Side-chain changes in a minibinder against a META domain-containing protein

The target was a META domain-containing protein from Wielerella bovis.

Target sequence: MKFLPLLCAALLCACTTSIPNQQNTIVNQQNAPSLPLAGKWQLAAFTGFSTQQIQQAQAYMDLSKMPDAHANMGCNQLIFQAKIIDATQIQFDNIASTLMACDEEMKLEQTFSQASHQGAWTYSLQNNRLILRHEMGVEMQFTP

Starting binder: GPPYIGVYIRFGGEGPIPLYLPEEASEEEKQEFLKELEELKEKYSEHKQIKDFLEDFIEYVKQ

Modelled complex:
């Protein structure tokens, strides 16, 4: 009886416990996509805008030097900080912009800026697309 | 839209600092605007993102 409880406890505790460094397997097996957000992203879809409006805007968001970021969505140059908050959330903080007189071309940047001040964005990378979803229902999709 | 070009800077949680040039500005007004932009760039000379933005905008205005 002494050998079995002591041997089982020692072997189970020592052998099983000396392999908890395999819990670093969780670190090695981070299967959450660690897809880089860094890059220059071309706008491909935007809730409330037609494909033609998006194509005409030639809109982009440059995240190559995060948190420093900039965008042009058809009119003004937008300068902001883009900060990863957690595994799903991104925040855009306005720094500067041009103030040019545009008509229809300002609607994209106004929608983006208003959404960014009114609530949170979530991000995901799917099929080589950056997808930004706002909690109030606006979505933007970008391609490299 | 409004008949102007300009810049808007927000830094440190303070309110915006708008700077405008009317579309029909004289050459003299344009040169004063460029001077103000250069002064603004110097003010933010240690803020790389704002400085780079202003450098690009100054070149745009000079076109």
């Amino acid at each position: 009886m002494k050998f079995l409880p002591l041997l089982c406890a020692a072997l189970l505790c020592a052998c099983t416990t000396s392999i908890p460094n395999q819990q670093n397997t969780i670190v090695n097996q981070q299967n959450a996509p660690s897809l880089p957000l860094a890059g220059k992203w071309q706008l491909a879809a935007f809730t409330g805008f037609s494909t033609q409006q998006i194509q005409q805007a030639q809109a982009y968001m440059d995240l190559s030097k995060m948190p420093d970021a900039h965008a042009n969505m058809g009119c003004n140059q937008l300068i902001f900080q883009a900060k990863i908050i957690d595994a799903t959330q991104i925040q855009f903080d306005n720094i500067a912009s041009t103030l040019m007189a545009c008509d229809e071309e300002m609607k994209l940047e106004q929608t983006f800026s208003q959404a960014s001040h009114q609530g949170a964005w979530t991000y995901s990378l799917q099929n080589n697309r950056l997808i930004l979803r706002h909690e109030m229902g606006v979505e933007m999709q970008f391609t490299p | 839209g409004p008949p102007y070009i300009g810049v808007y800077i927000r830094f440190g949680g303070e309110g915006p600092i708008p700077l405008y040039l009317p579309e029909e500005a004289s050459e003299e007004e344009k040169q004063e605007f460029l001077k103000e932009l250069e002064e603004l760039k110097e003010k933010y000379s240690e803020h790389k993102q704002i400085k780079d933005f202003l450098e690009d905008f100054i070149e745009y205005v000079k076109q």

All structures and binding outcomes here were computed, with no affinity measurements behind them.

Carrying R10E/P18R, the first design was predicted to be a stronger binder than the starting sequence. In the binder's first strand, Glu10 kept the backbone hydrogen bond that Arg10 had made with target Ile95 and added a hydrogen bond to target His117. In the second strand, Arg18 rested against target Leu99, which proline had only grazed. Either change could have helped, and both went into the new baseline.

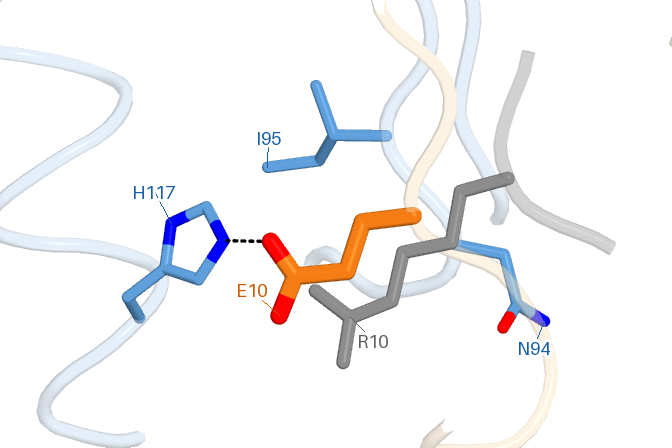
R10E near target Asn94, Ile95 and His117, with the old side chain gray, the new one orange and target residues blue. Each close-up shows one of several predicted models, with close polar atoms joined by dashes; only those that persist from model to model count as bonds in the text.

Y60W left an equally good binder in the prediction. Tyr60, in the binder's second helix, lay against target Met100, and tryptophan did the same. The larger ring apparently had nothing extra to offer, so tyrosine stayed.

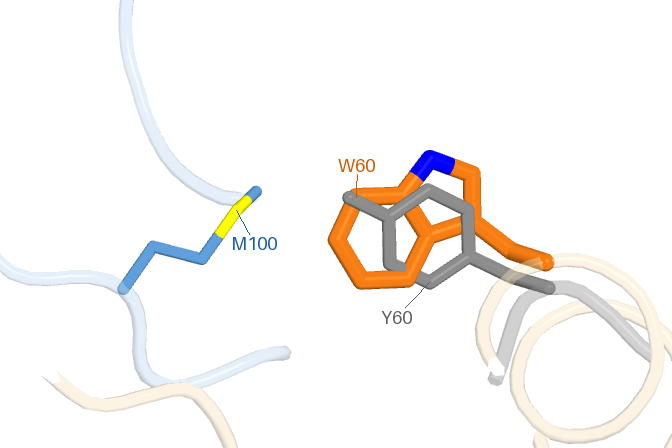
Y60W beside target Met100.

After G6I, the modelled interface was much less stable. Isoleucine preserved this first-strand position's backbone hydrogen bond to target Leu99 and also touched that leucine. However, binder Arg18 and Tyr20 lost their contacts with Leu99, and binder Pro3 lost target Ala101. Glycine has no side chain, so it probably left room for Leu99 to settle against the binder's sheet, room that a branched residue took away.

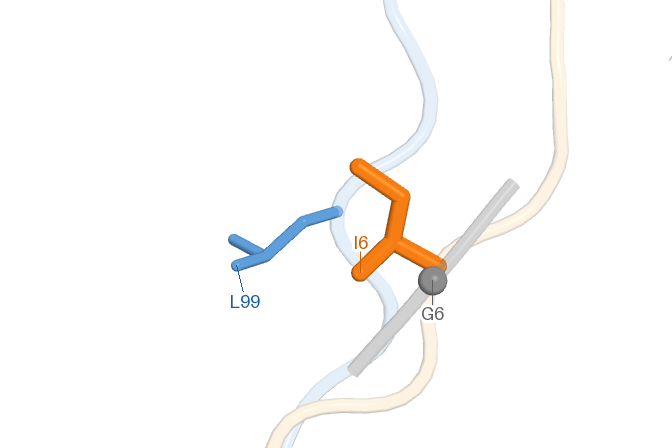
G6I beside target Leu99.

With F11L/F53N, predicted affinity fell far below the baseline, and the binder could not be placed reliably on the target. Binder Phe11, in a loop, had touched target Asn94, while Phe53, in the second helix, had covered target Ile79, Ala96, Ser97 and Thr98. Trading that broadly engaged ring for a small polar amide looked costly, but the effects of the two changes could not be separated.

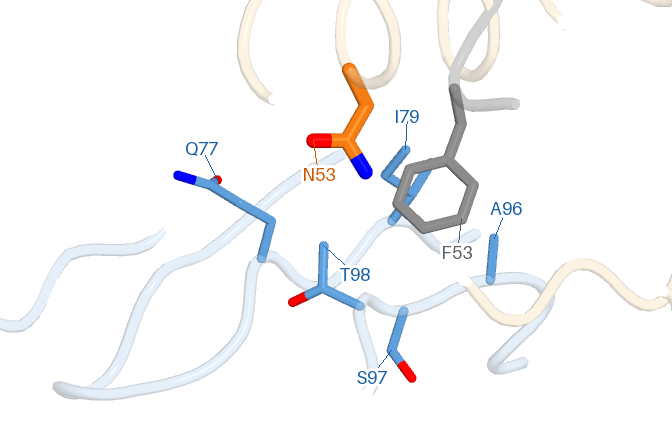
F53N near target Gln77, Ile79, Ala96, Ser97 and Thr98.

The Y60A variant's computed binding matched the baseline. Alanine gave up the tyrosine's contact with target Met100 and found no lasting replacement. Since neither enlarging nor removing the ring mattered, that contact seemed dispensable. The baseline stayed as it was.

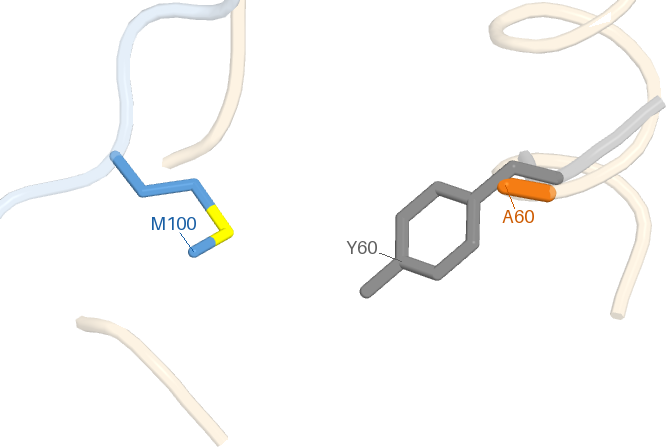
Y60A beside target Met100.

F53D was a large predicted loss for binding. No dependable complex emerged once aspartate replaced the binder's ring over target Ile79 and Ala96 through Thr98. This time Phe53 was changed alone, which showed how sensitive the position was. A short, charged side chain would cover little of that largely nonpolar patch and would be expensive to pull out of water.

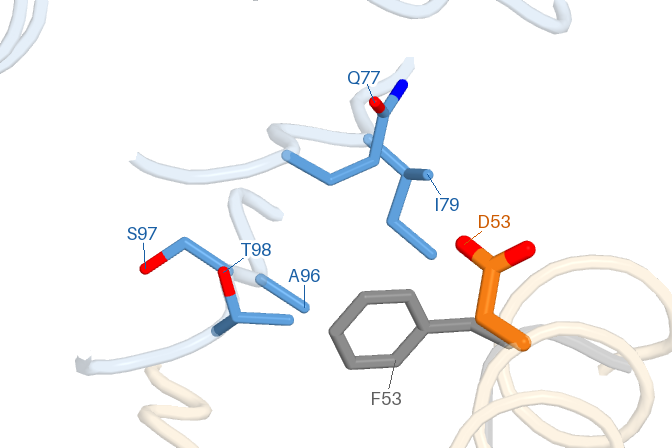
F53D laid onto the earlier design's pose, with target Gln77, Ile79, Ala96, Ser97 and Thr98.

Carrying I5L, the binder was predicted to bind more tightly than the baseline. Both isoleucine and leucine at this first-strand position sat against target Met100, so the contacts alone did not explain the gain. Leucine branches one carbon farther from the backbone and may have fitted the methionine better. I5L joined R10E/P18R in the baseline.

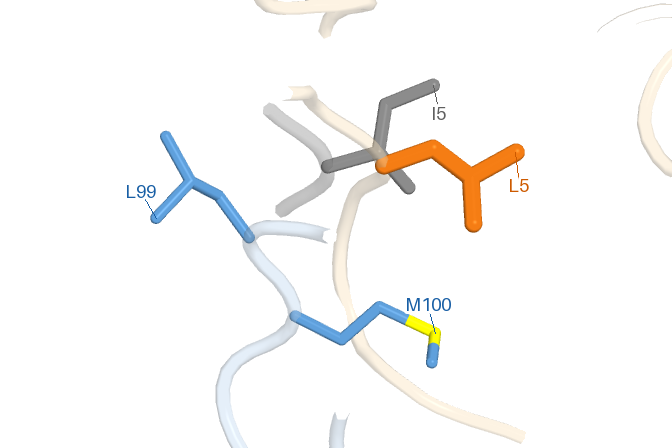
I5L beside target Leu99 and Met100.

G12P left predicted binding about where it was. Neither glycine nor proline in this binder loop kept up a contact with the target, and although binder Pro3 slipped off target Ala101, the stiffer loop seemed to be tolerated. The change was not kept.

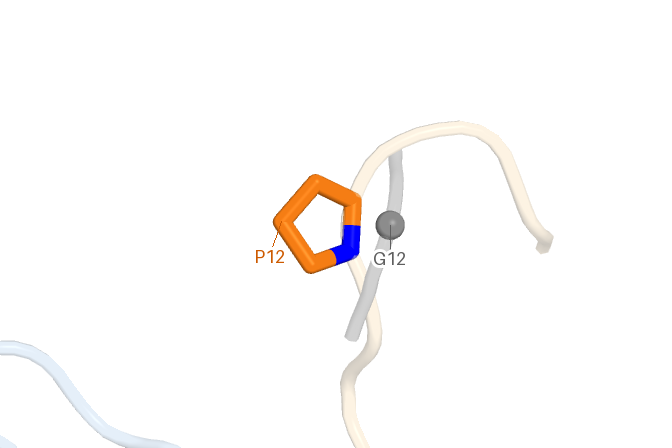
G12P, with no target residue near enough to draw.

The modelled interface after Y8E was plausibly as stable as before. Like tyrosine, glutamate in the binder's first strand made a backbone hydrogen bond to target Ser97 and leaned on target Leu99, although binder Tyr4 lost touch with target Ala101. Backbone pairing needs no aromatic ring, and glutamate's methylene groups may have offered enough surface for the leucine. Tyr8 stayed in the baseline.

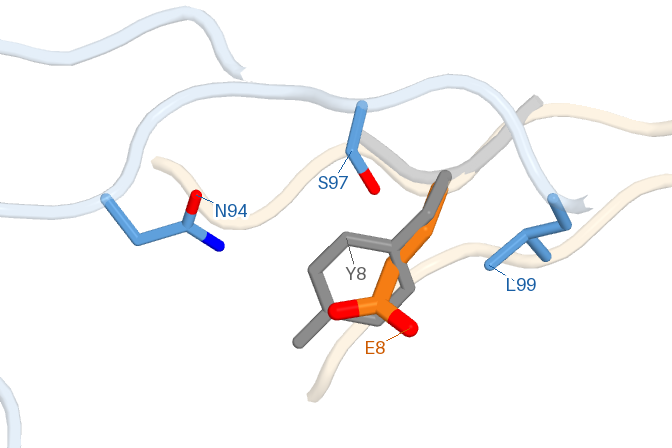
Y8E near target Asn94, Ser97 and Leu99.

For P2V, the affinity prediction was a decline from the baseline. Pro2, in the binder's N-terminal loop, had lain against target Met100, whereas valine only brushed target Ala101. Binder Pro3 lost Ala101, and binder Ile50 lost target Ile95. Contacts gained elsewhere did not compensate: binder Glu10 hydrogen-bonded to target His117, while binder Phe11 touched target Asn94 and the Gly12 backbone hydrogen-bonded to it. Proline's rigidity may have been holding the terminus in place.

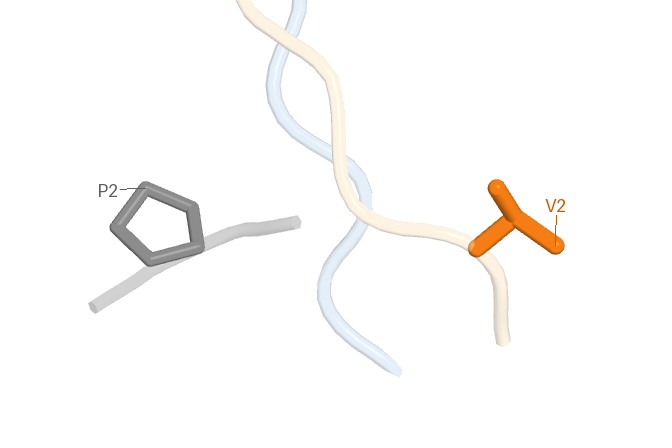
P2V with the old binder laid onto the new pose and no target residue within drawing range.

The Y60F variant was expected to bind on a par with the baseline. By then binder Tyr60 only skimmed target Met100, and phenylalanine made no persistent contact. Binder Pro3 also left target Ala101. As with tryptophan and alanine, the interface seemed indifferent to this helix position, and tyrosine remained.

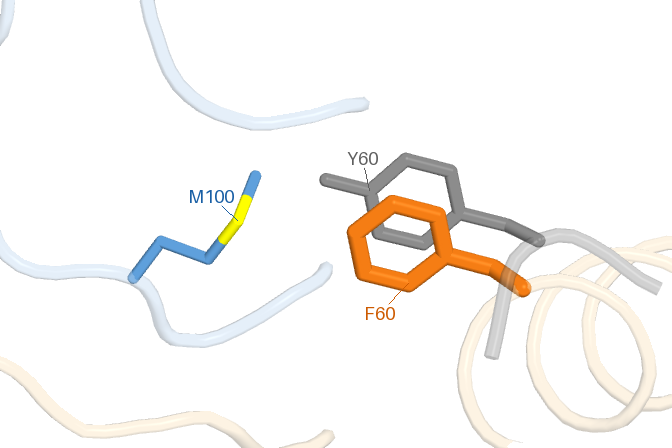
Y60F beside target Met100.

Y8E/H47Y came out as a loss for predicted binding. Binder Glu8 again kept the backbone bond to target Ser97 and the contact with target Leu99. Position 47, in a binder loop, had no regular target contact as either histidine or tyrosine. Because Y8E alone had been neutral, suspicion fell on H47Y or the combination, though the contacts gave no reason why.

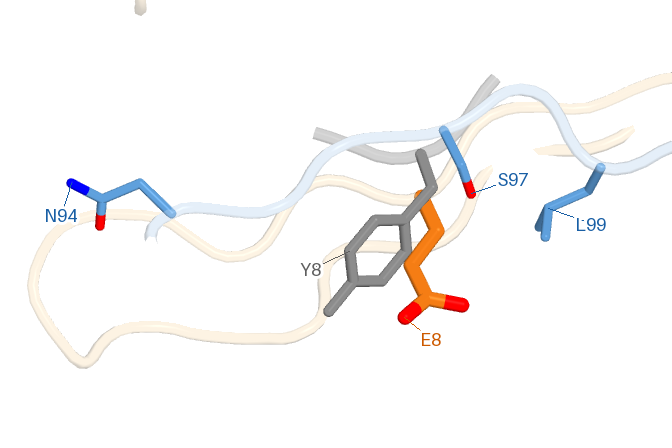
Y8E from the Y8E/H47Y design, near target Asn94, Ser97 and Leu99.

Carrying P2A/Q49A, the binder was expected to be weaker than the baseline. Gln49, in its second helix, had pressed against target Asp68 and Ile79 and hydrogen-bonded to target Gln81 and the backbones of Ala69 and Phe80. Alanine kept just a faint touch on Ile79. Binder Ala2 also gave up proline's contact with target Met100, while binder Phe11 and Phe53 picked up target Ile95 and Gln77, respectively. Losing the polar network was a plausible cost, but replacing Pro2 had already hurt once, so neither change could take sole blame.

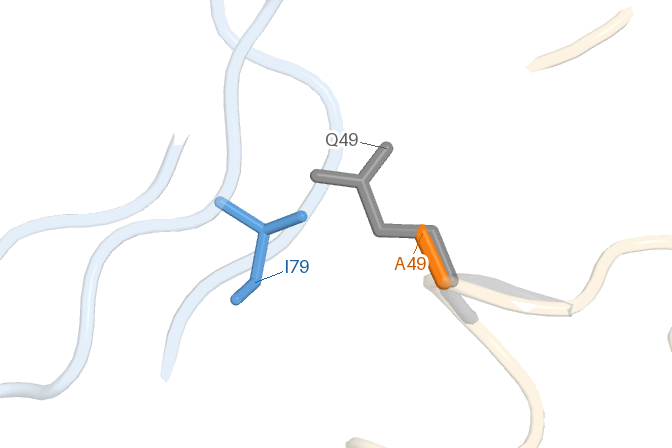
Q49A beside target Ile79, with the old binder laid onto the new pose.

F53Y left a far weaker binder by prediction. The binder's new tyrosine still covered target Ile79, Ala96 and Thr98, and it even hydrogen-bonded to the backbone of target Ser97 and Thr98. Meanwhile, binder Pro3 and Tyr4 both lost target Ala101. The hydroxyl may have crowded a snug site or disturbed the strand pairing nearby, at a price the extra hydrogen bonds did not repay.

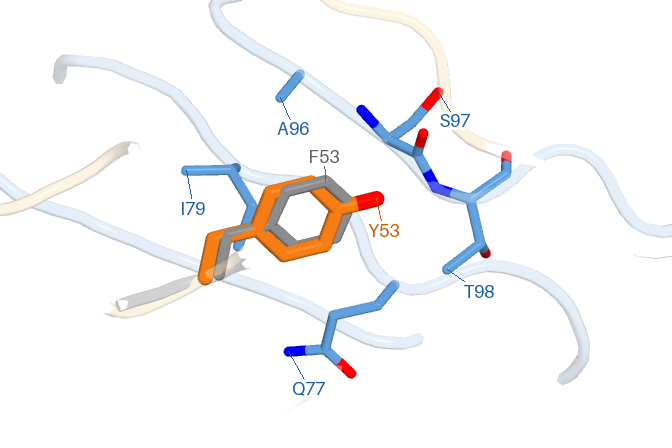
F53Y near target Gln77, Ile79, Ala96, Ser97 and Thr98.

The computed interface after I9M was plausibly less stable. Ile9, in the binder's first strand, had lightly touched target Ile95 and Ala96. Methionine sat more firmly on Ala96 but no longer touched Ile95, and binder Pro3 lost target Ala101. Beta-branched isoleucine suits a strand, so the more flexible methionine may have supported it less well.

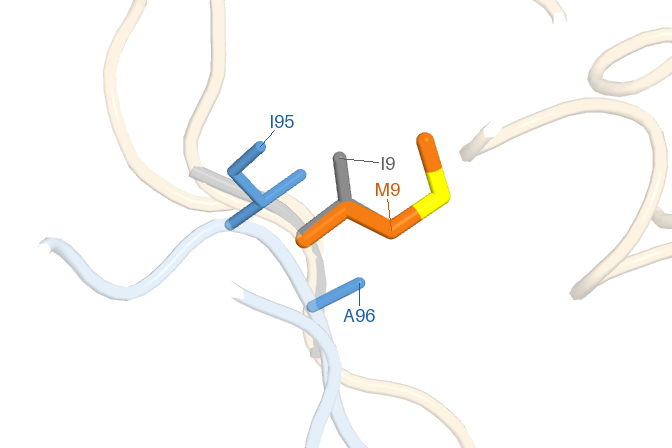
I9M beside target Ile95 and Ala96.

With Y8E/P22S, computed affinity showed no real departure from the baseline. Binder Glu8 once more preserved the backbone bond to target Ser97 and the contact with target Leu99, and position 22, in a binder loop, stayed clear of the target as proline or serine. This agreed with the result for Y8E alone, and neither change was adopted.

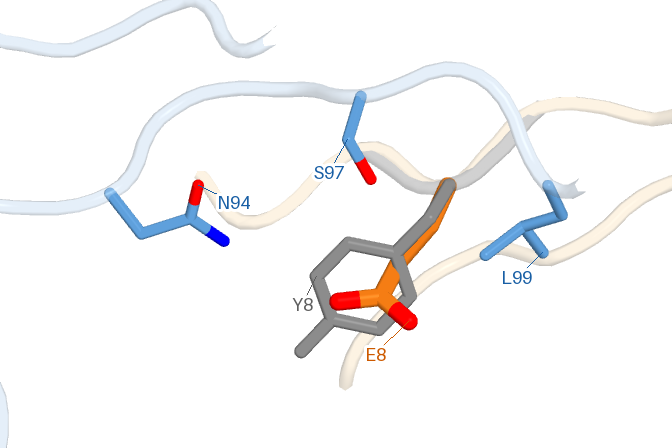
Y8E from the Y8E/P22S design, near target Asn94, Ser97 and Leu99.

The V7A/Q49R variant fell far short of the baseline in predicted binding, with no trustworthy bound arrangement. Val7, in the binder's first strand, had made glancing contacts with target Ser97, Thr98 and Leu99. Binder Gln49 had supplied the hydrogen bonds to target Ala69, Phe80 and Gln81. Arginine is longer and lacks glutamine's side-chain acceptor, so it may not have fitted that site, while alanine may have undermined the strand. Neither change was tested alone.

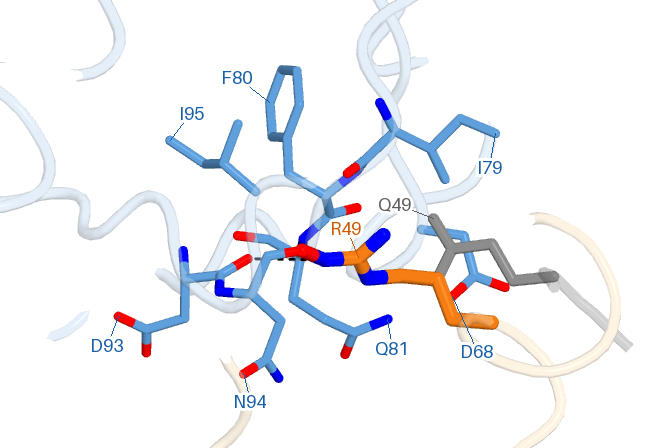
Q49R near target Asp68, Ile79, Phe80, Gln81, Asp93, Asn94 and Ile95.

The best design overall was I5L/R10E/P18R, predicted to bind far better than the starting binder and with a confidently modelled interface.

Final binder: GPPYLGVYIEFGGEGPIRLYLPEEASEEEKQEFLKELEELKEKYSEHKQIKDFLEDFIEYVKQ

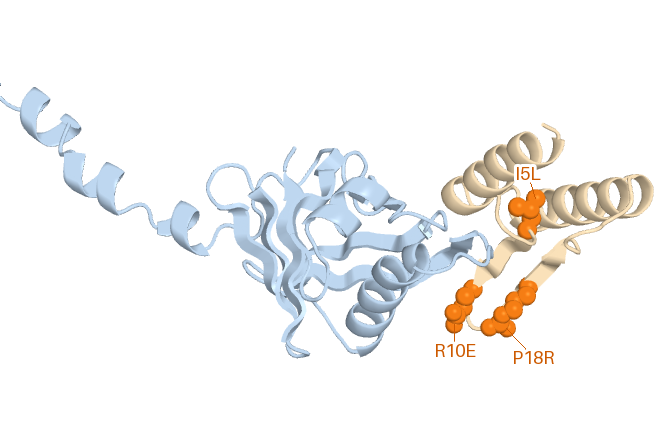
The final complex, with the target pale blue, the binder pale orange and the side chains changed by I5L/R10E/P18R as orange spheres.

For this target, the predictions favored a binder strand that paired backbone to backbone, with positions 6, 8 and 10 meeting target Leu99, Ser97 and Ile95. Along that strand they preferred leucine at 5 against target Met100, glycine at 6 and isoleucine at 9, while 8 accepted tyrosine or glutamate. Binder Arg18 and Tyr20 flanked target Leu99, and Pro2 met Met100. Glu10 and Arg18 were favored as a pair, though the bond to target His117 was absent from the final model.

On the binder's helix, the predictions favored an unsubstituted phenyl ring at 53 over target Ile79 and Ala96 through Thr98. Glutamine at 49 looked worth keeping for its hydrogen bonds, although it was only ever changed alongside another residue. The untested Ile50 and Phe57 added nonpolar contacts with target Ile95 and Thr98, while binder positions 12, 22 and 60 tolerated the changes tried. The main things to avoid, by these predictions, were bulk at 6, a charge or hydroxyl at 53, and the loss of Pro2.